# Antibody Fv variants against a Bacillaceae DUF3006 protein

A tryptophan on one strand was the most distinctive residue of the site on the target, a DUF3006 domain-containing protein from Bacillaceae. The binder was an antibody Fv. All structures were computer models, and every effect on binding was predicted from them rather than measured.

Target sequence: MGKKQAVLDRIEDGQWAVLLVGEEEKEVILPIQKVPPKSKEGDWFIVTFVEDTVSSVVLDEEKTTSMQSSIQSKLQQLKKKKQSRYKNEK

Starting design: VH: QVQLVQSGAEVKKPGSSVKVSCKASGGTLRDLNIHWVRQAPGQGLEWMGEIRQKYKYKDYNQRFKGRVTITADESTSTAYMELSSLRSEDTAVYYCARGVKLGKSLVLDIWGQGTLVTVSS VL: DIVMTQTPLSLSVTPGQPASISCRSSQSLLFSEDKINLHWYLQKPGQSPQLLIYEVSKRASGVPDRFSGSGSGTDFTLKISRVEAEDVGVYYCMQTLILPLTFGQGTKLEIK

Numbering runs sequentially along each chain. At the start, heavy-chain R52, Y55 and Y57 together covered target W16, L30 and P31, and heavy-chain D59 formed a salt bridge with target K34. Heavy-chain K101 reached target D13 and Q15. Target Q33, in a short helix, met heavy-chain L106 and light-chain L99, while light-chain L97 and I98 lay against P37 in the following target loop.

## Trial 1: light-chain I98->Y

With light-chain I98->Y in CDR-L3, predicted affinity fell sharply from that of the starting design. Isoleucine had rested against target P37, but the tyrosine variant could not be placed reliably on the target. A rigid aromatic ring may have been too bulky for this spot.

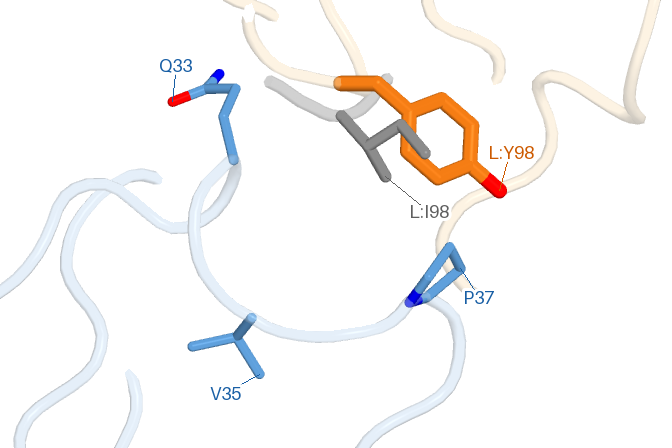
Light-chain I98->Y, with the old side chain in gray, the new one in orange, and target Q33, V35 and P37 in blue. Here and below, any dashes link polar atoms that lie close in one sampled model; the description keeps to bonds found in a majority of the models.

## Trial 2: light-chain I98->V

Light-chain I98->V left predicted binding essentially unchanged. Valine, also branched but one carbon smaller, kept the contact with target P37, so the extra carbon of isoleucine seemed to add little. The starting design remained the current lead.

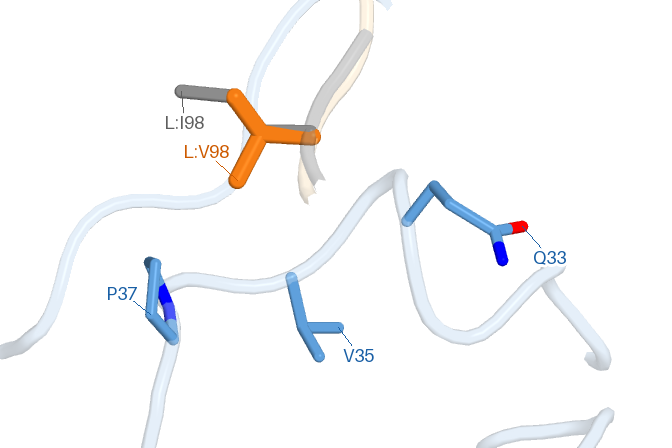
Light-chain I98->V beside target Q33, V35 and P37.

## Trial 3: light-chain L97->F

Predicted binding was much weaker with light-chain L97->F in CDR-L3. Leucine had supplied a nonpolar contact with target P37, and the variant gave no trustworthy binding arrangement. Aromatic rings often pair well with proline, but this one may not have fitted the space available.

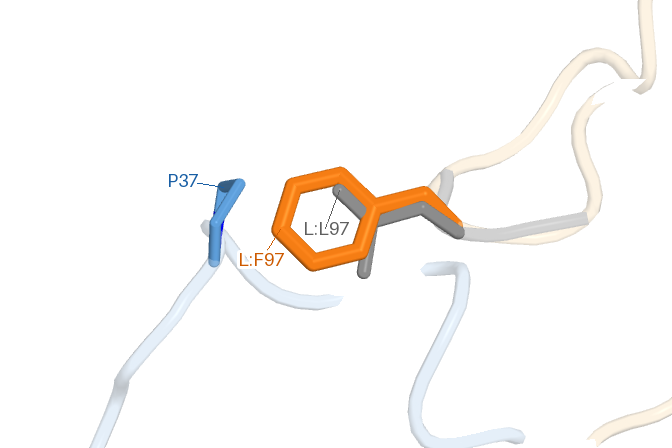
Light-chain L97->F beside target P37.

## Trial 4: heavy-chain Y57->V

The CDR-H2 change heavy-chain Y57->V greatly reduced predicted binding. Tyrosine had lain across target L30 and P31; with valine, the placement of the Fv became uncertain. The short side chain probably could not cover the stretch of strand that the ring had spanned.

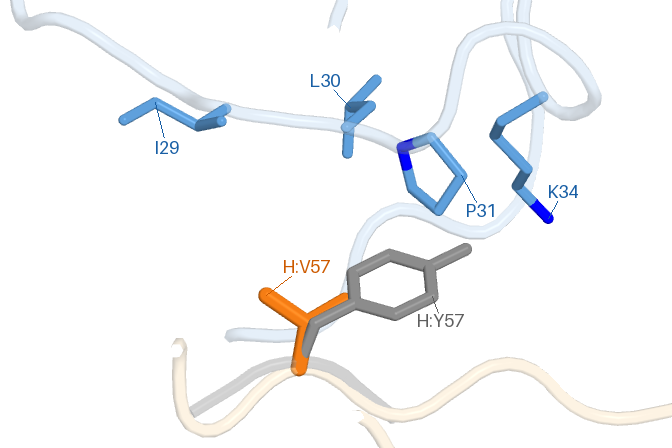
Heavy-chain Y57->V, laid onto the earlier design's pose, with target I29, L30, P31 and K34.

## Trial 5: light-chain F31->R

With light-chain F31->R in CDR-L1, predicted affinity rose. Phenylalanine had only grazed target G14 and I32, whereas arginine lay against I32 and hydrogen-bonded to its backbone. A long side chain ending in hydrogen-bond donors apparently suited a place offering both nonpolar surface and a backbone acceptor. This variant became the current lead.

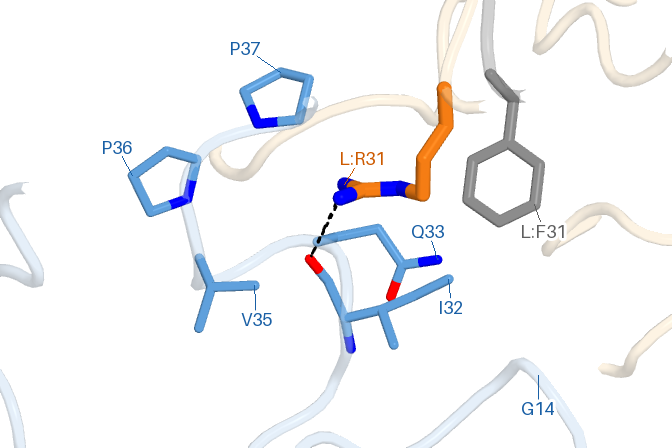
Light-chain F31->R with target G14, I32, Q33, V35, P36 and P37.

## Trial 6: light-chain T96->N

Light-chain T96->N in CDR-L3 gave weaker predicted binding than the current lead. Both side chains only brushed target Q33. Elsewhere, the backbone of heavy-chain K104 gained a hydrogen bond to target Q15, while heavy-chain L106 lost its contact with target Q33. Threonine may therefore have mattered indirectly, by helping to position CDR-H3.

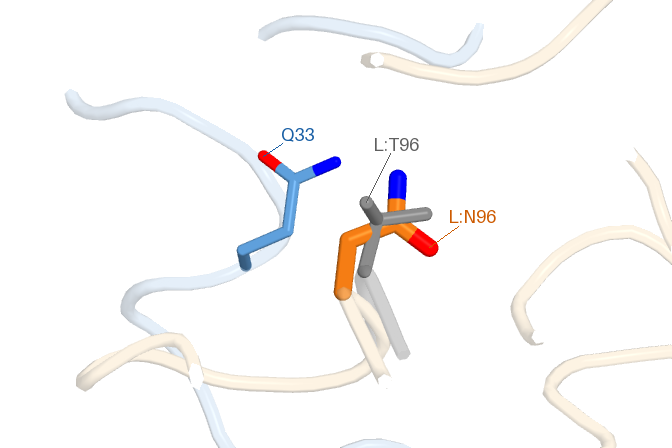
Light-chain T96->N near target Q33.

## Trial 7: light-chain L97->F

Light-chain L97->F, now made in the presence of light-chain R31, reduced predicted binding. Phenylalanine touched target P37 as leucine had, and light-chain L99 gained a contact with target K34. However, light-chain R31 lost its hydrogen bond to the target I32 backbone, suggesting that making room for the ring disturbed the neighbouring loop.

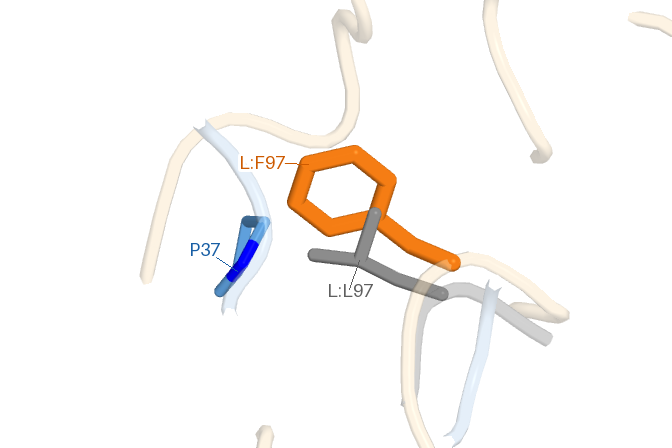
Light-chain L97->F next to target P37.

## Trial 8: light-chain R31->V

Predicted affinity fell with light-chain R31->V. Arginine's packing and hydrogen bond at target I32 both disappeared, and valine found no lasting contact of its own. Heavy-chain L106 also came away from target Q33. Taken with the original phenylalanine, this suggested that the position needed reach and a donor group, which neither nonpolar residue offered together.

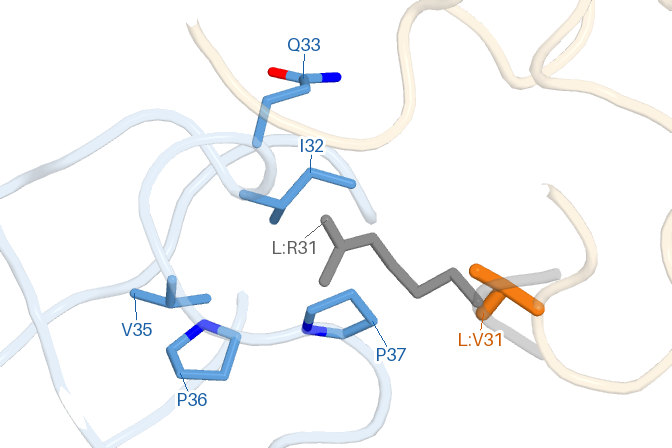
Light-chain R31->V with target I32, Q33, V35, P36 and P37.

## Trial 9: light-chain K35->Y

Light-chain K35->Y in CDR-L1 improved predicted binding. Lysine had made no persistent contact with the target, and tyrosine only skimmed target I32, while heavy-chain Y57 lost its contact with target L30. A ring may be a better neighbour for isoleucine than a charged amine, but the contacts did not really explain the gain. The current lead now carried light-chain R31 and Y35.

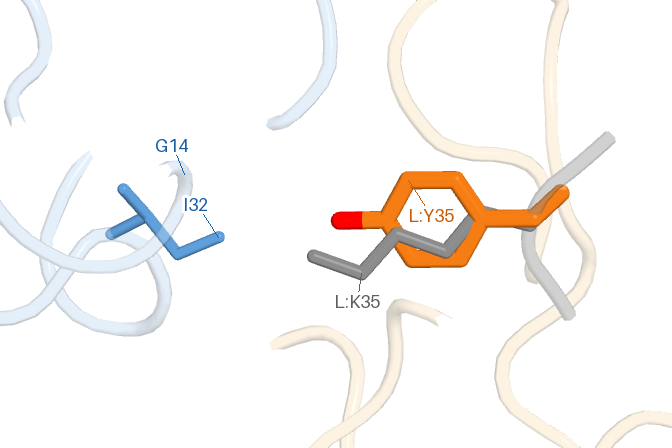
Light-chain K35->Y near target G14 and I32.

## Trial 10: light-chain L97->T

Predicted binding was weaker after light-chain L97->T. Threonine still met target P37, so no lost contact accounted for the result. Being smaller and more polar than leucine, it probably made a poorer partner for the proline ring.

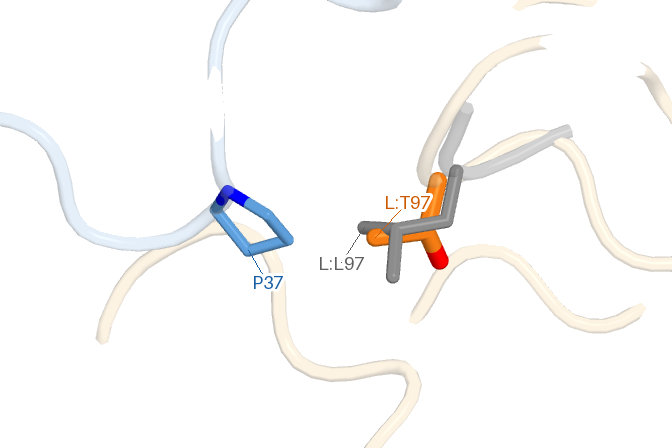
Light-chain L97->T beside target P37.

## Trial 11: heavy-chain K101->Y

With heavy-chain K101->Y in CDR-H3, predicted affinity stayed about level. Lysine had hydrogen-bonded to the backbone of target D13 and leaned on target Q15. Tyrosine kept the Q15 contact and bonded to target Q33 instead, in what looked like an even trade. The change was not carried forward.

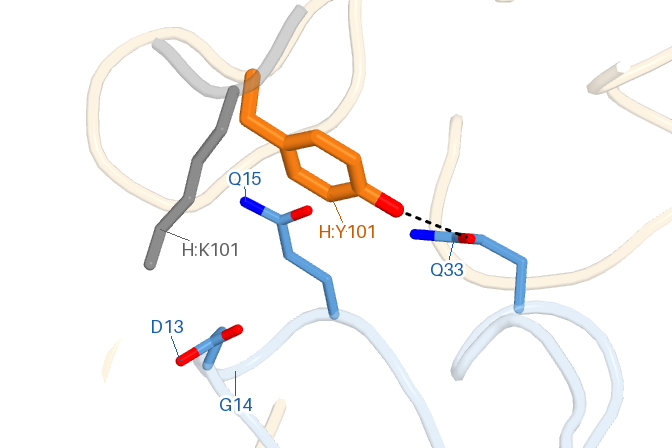
Heavy-chain K101->Y with target D13, G14, Q15 and Q33.

## Trial 12: heavy-chain Y55->V

Heavy-chain Y55->V in CDR-H2 made little difference to predicted binding. Valine touched target W16 as tyrosine had, so that contact did not seem to require a ring. Heavy-chain Y57 regained target L30, heavy-chain Q62 hydrogen-bonded to target S55, and light-chain L99 reached target K34. These additions brought no net benefit, and the current lead stood.

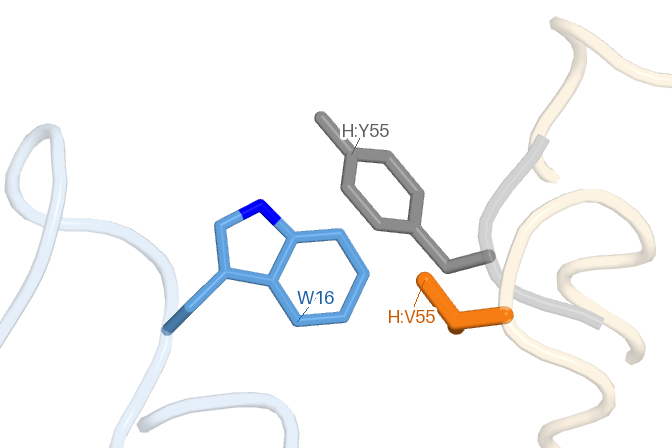
Heavy-chain Y55->V beside target W16.

## Trial 13: light-chain L97->K

Predicted affinity fell steeply with light-chain L97->K. Lysine kept leucine's contact with target P37, and heavy-chain Y57 regained target L30, but the hydrogen bond from light-chain R31 to the target I32 backbone was lost. Placing a charge at a nonpolar contact may have added to that cost. Leucine had now outperformed aromatic, small polar and charged replacements.

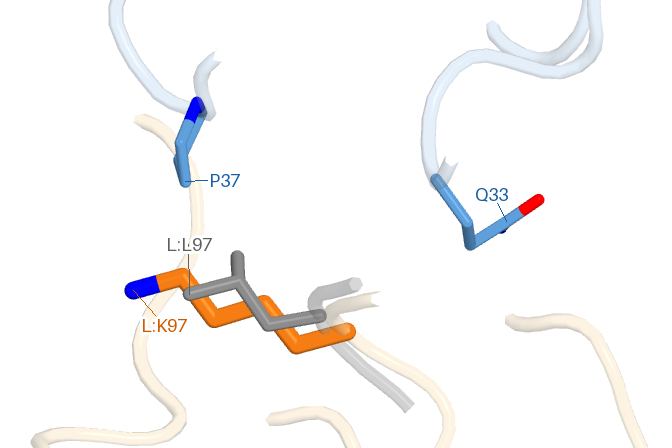
Light-chain L97->K with target Q33 and P37.

## Trial 14: heavy-chain Y55->D

After heavy-chain Y55->D, predicted binding was roughly unchanged. Aspartate touched target I29 where tyrosine had touched target W16. Heavy-chain N33 and Y57 picked up contacts with W16, Y57 also regained target L30, and heavy-chain R52 lost target P31. Neighbouring residues appeared to compensate around the tryptophan, and the change was not kept.

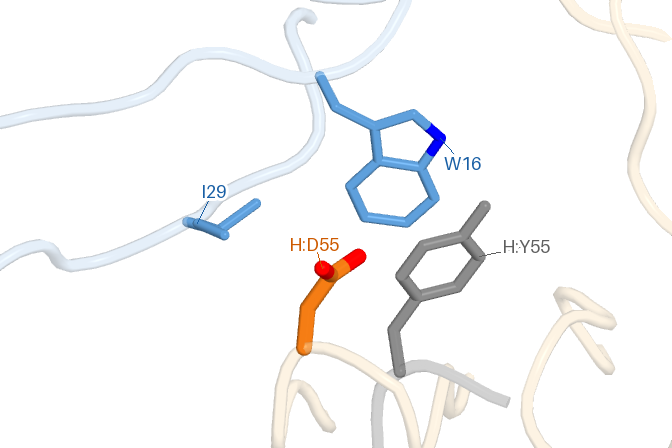
Heavy-chain Y55->D with target W16 and I29.

## Trial 15: heavy-chain K101->Q

Predicted affinity held about steady with heavy-chain K101->Q. Glutamine still lay against target Q15 and hydrogen-bonded to it, replacing lysine's bond to the target D13 backbone. As with tyrosine, one polar contact seemed able to stand in for another without a positive charge. The current lead retained lysine.

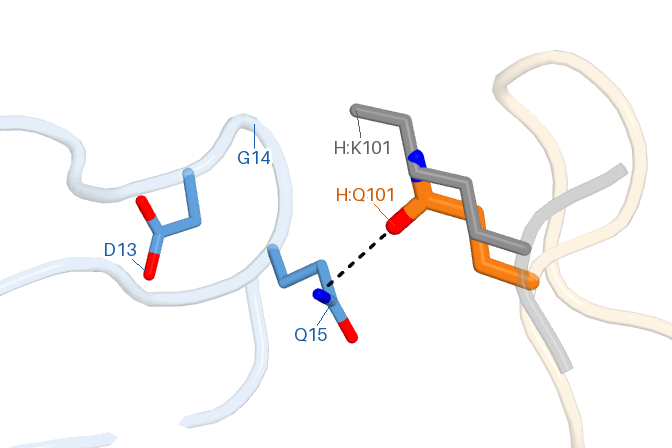
Heavy-chain K101->Q with target D13, G14 and Q15.

## Trial 16: light-chain I98->M

Light-chain I98->M left predicted binding about where it had been. Methionine preserved isoleucine's contact with target P37, suggesting that a flexible, unbranched nonpolar chain served as well as a branched one. The change was not adopted.

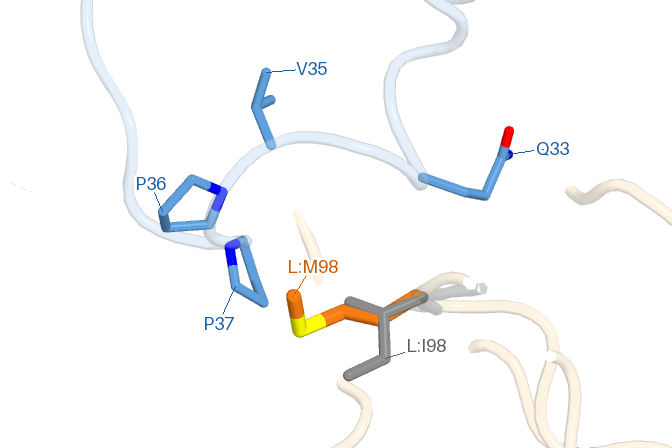
Light-chain I98->M with target Q33, V35, P36 and P37.

## Trial 17: light-chain I98->R

Predicted binding was stronger with light-chain I98->R. Like isoleucine, arginine rested against target P37, presumably through the carbon stretch of its side chain. The new contacts arose in CDR-H2: heavy-chain K54 formed a salt bridge with target D13, and heavy-chain Y55 hydrogen-bonded to target E12 and touched target I29. The benefit may thus have come from a shift in how the whole Fv sat on the target. This variant became the current lead.

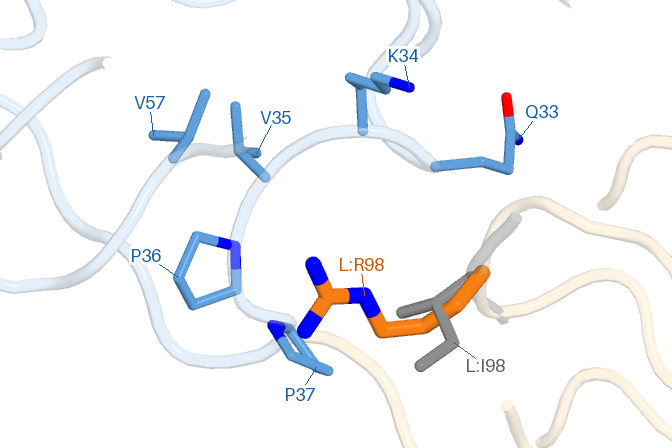
Light-chain I98->R with target Q33, K34, V35, P36, P37 and V57.

## Final design: light-chain F31->R/K35->Y/I98->R

The best design of the series carried light-chain F31->R/K35->Y/I98->R and an unaltered heavy chain. Its predicted binding was far stronger than that of the start, and its interface was modelled with confidence.

Final sequence: VH: QVQLVQSGAEVKKPGSSVKVSCKASGGTLRDLNIHWVRQAPGQGLEWMGEIRQKYKYKDYNQRFKGRVTITADESTSTAYMELSSLRSEDTAVYYCARGVKLGKSLVLDIWGQGTLVTVSS VL: DIVMTQTPLSLSVTPGQPASISCRSSQSLLRSEDYINLHWYLQKPGQSPQLLIYEVSKRASGVPDRFSGSGSGTDFTLKISRVEAEDVGVYYCMQTLRLPLTFGQGTKLEIK

Target W16 was covered by heavy-chain R52, K54, Y55 and Y57. Target Q33 hydrogen-bonded to heavy-chain R52, touched heavy-chain L106 and shared a backbone hydrogen bond with light-chain L99. Target P37 lay against light-chain L97 and R98, with its backbone bonded to that of light-chain S32.

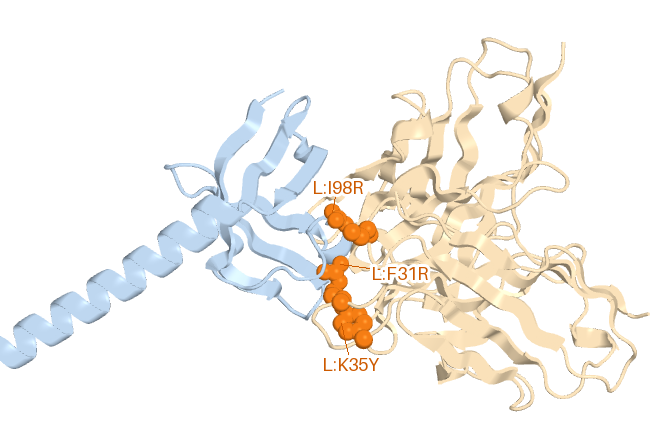
The whole final complex, with the target in pale blue, the binder in pale orange and the side chains that differ from the start as orange spheres.

## What this target wants from a binder

Along the target segment from I32 to P37, the predictions favored a long hydrogen-bond donor, arginine, at light-chain 31 and a medium-sized aliphatic residue, leucine, at light-chain 97. Arginine did best at light-chain 98, where isoleucine, valine and methionine were roughly interchangeable. Tyrosine was preferred to lysine at light-chain 35, and threonine to asparagine at light-chain 96, although both positions made little direct contact.

Around target W16 and P31, the predictions favored keeping the large aromatic side chain of heavy-chain Y57. Heavy-chain R52 and the salt bridges from heavy-chain K54 and D59 to target D13 and K34 also supported the modelled interface, but those positions were never varied. Heavy-chain 55 tolerated valine or aspartate, and heavy-chain 101 accepted other long side chains able to hydrogen-bond.

The changes to avoid, by these predictions, were phenylalanine, threonine or lysine at light-chain 97, tyrosine at light-chain 98, phenylalanine or valine at light-chain 31, and valine at heavy-chain 57. Extra contacts alone were a poor guide, since several variants gained some without any rise in predicted affinity.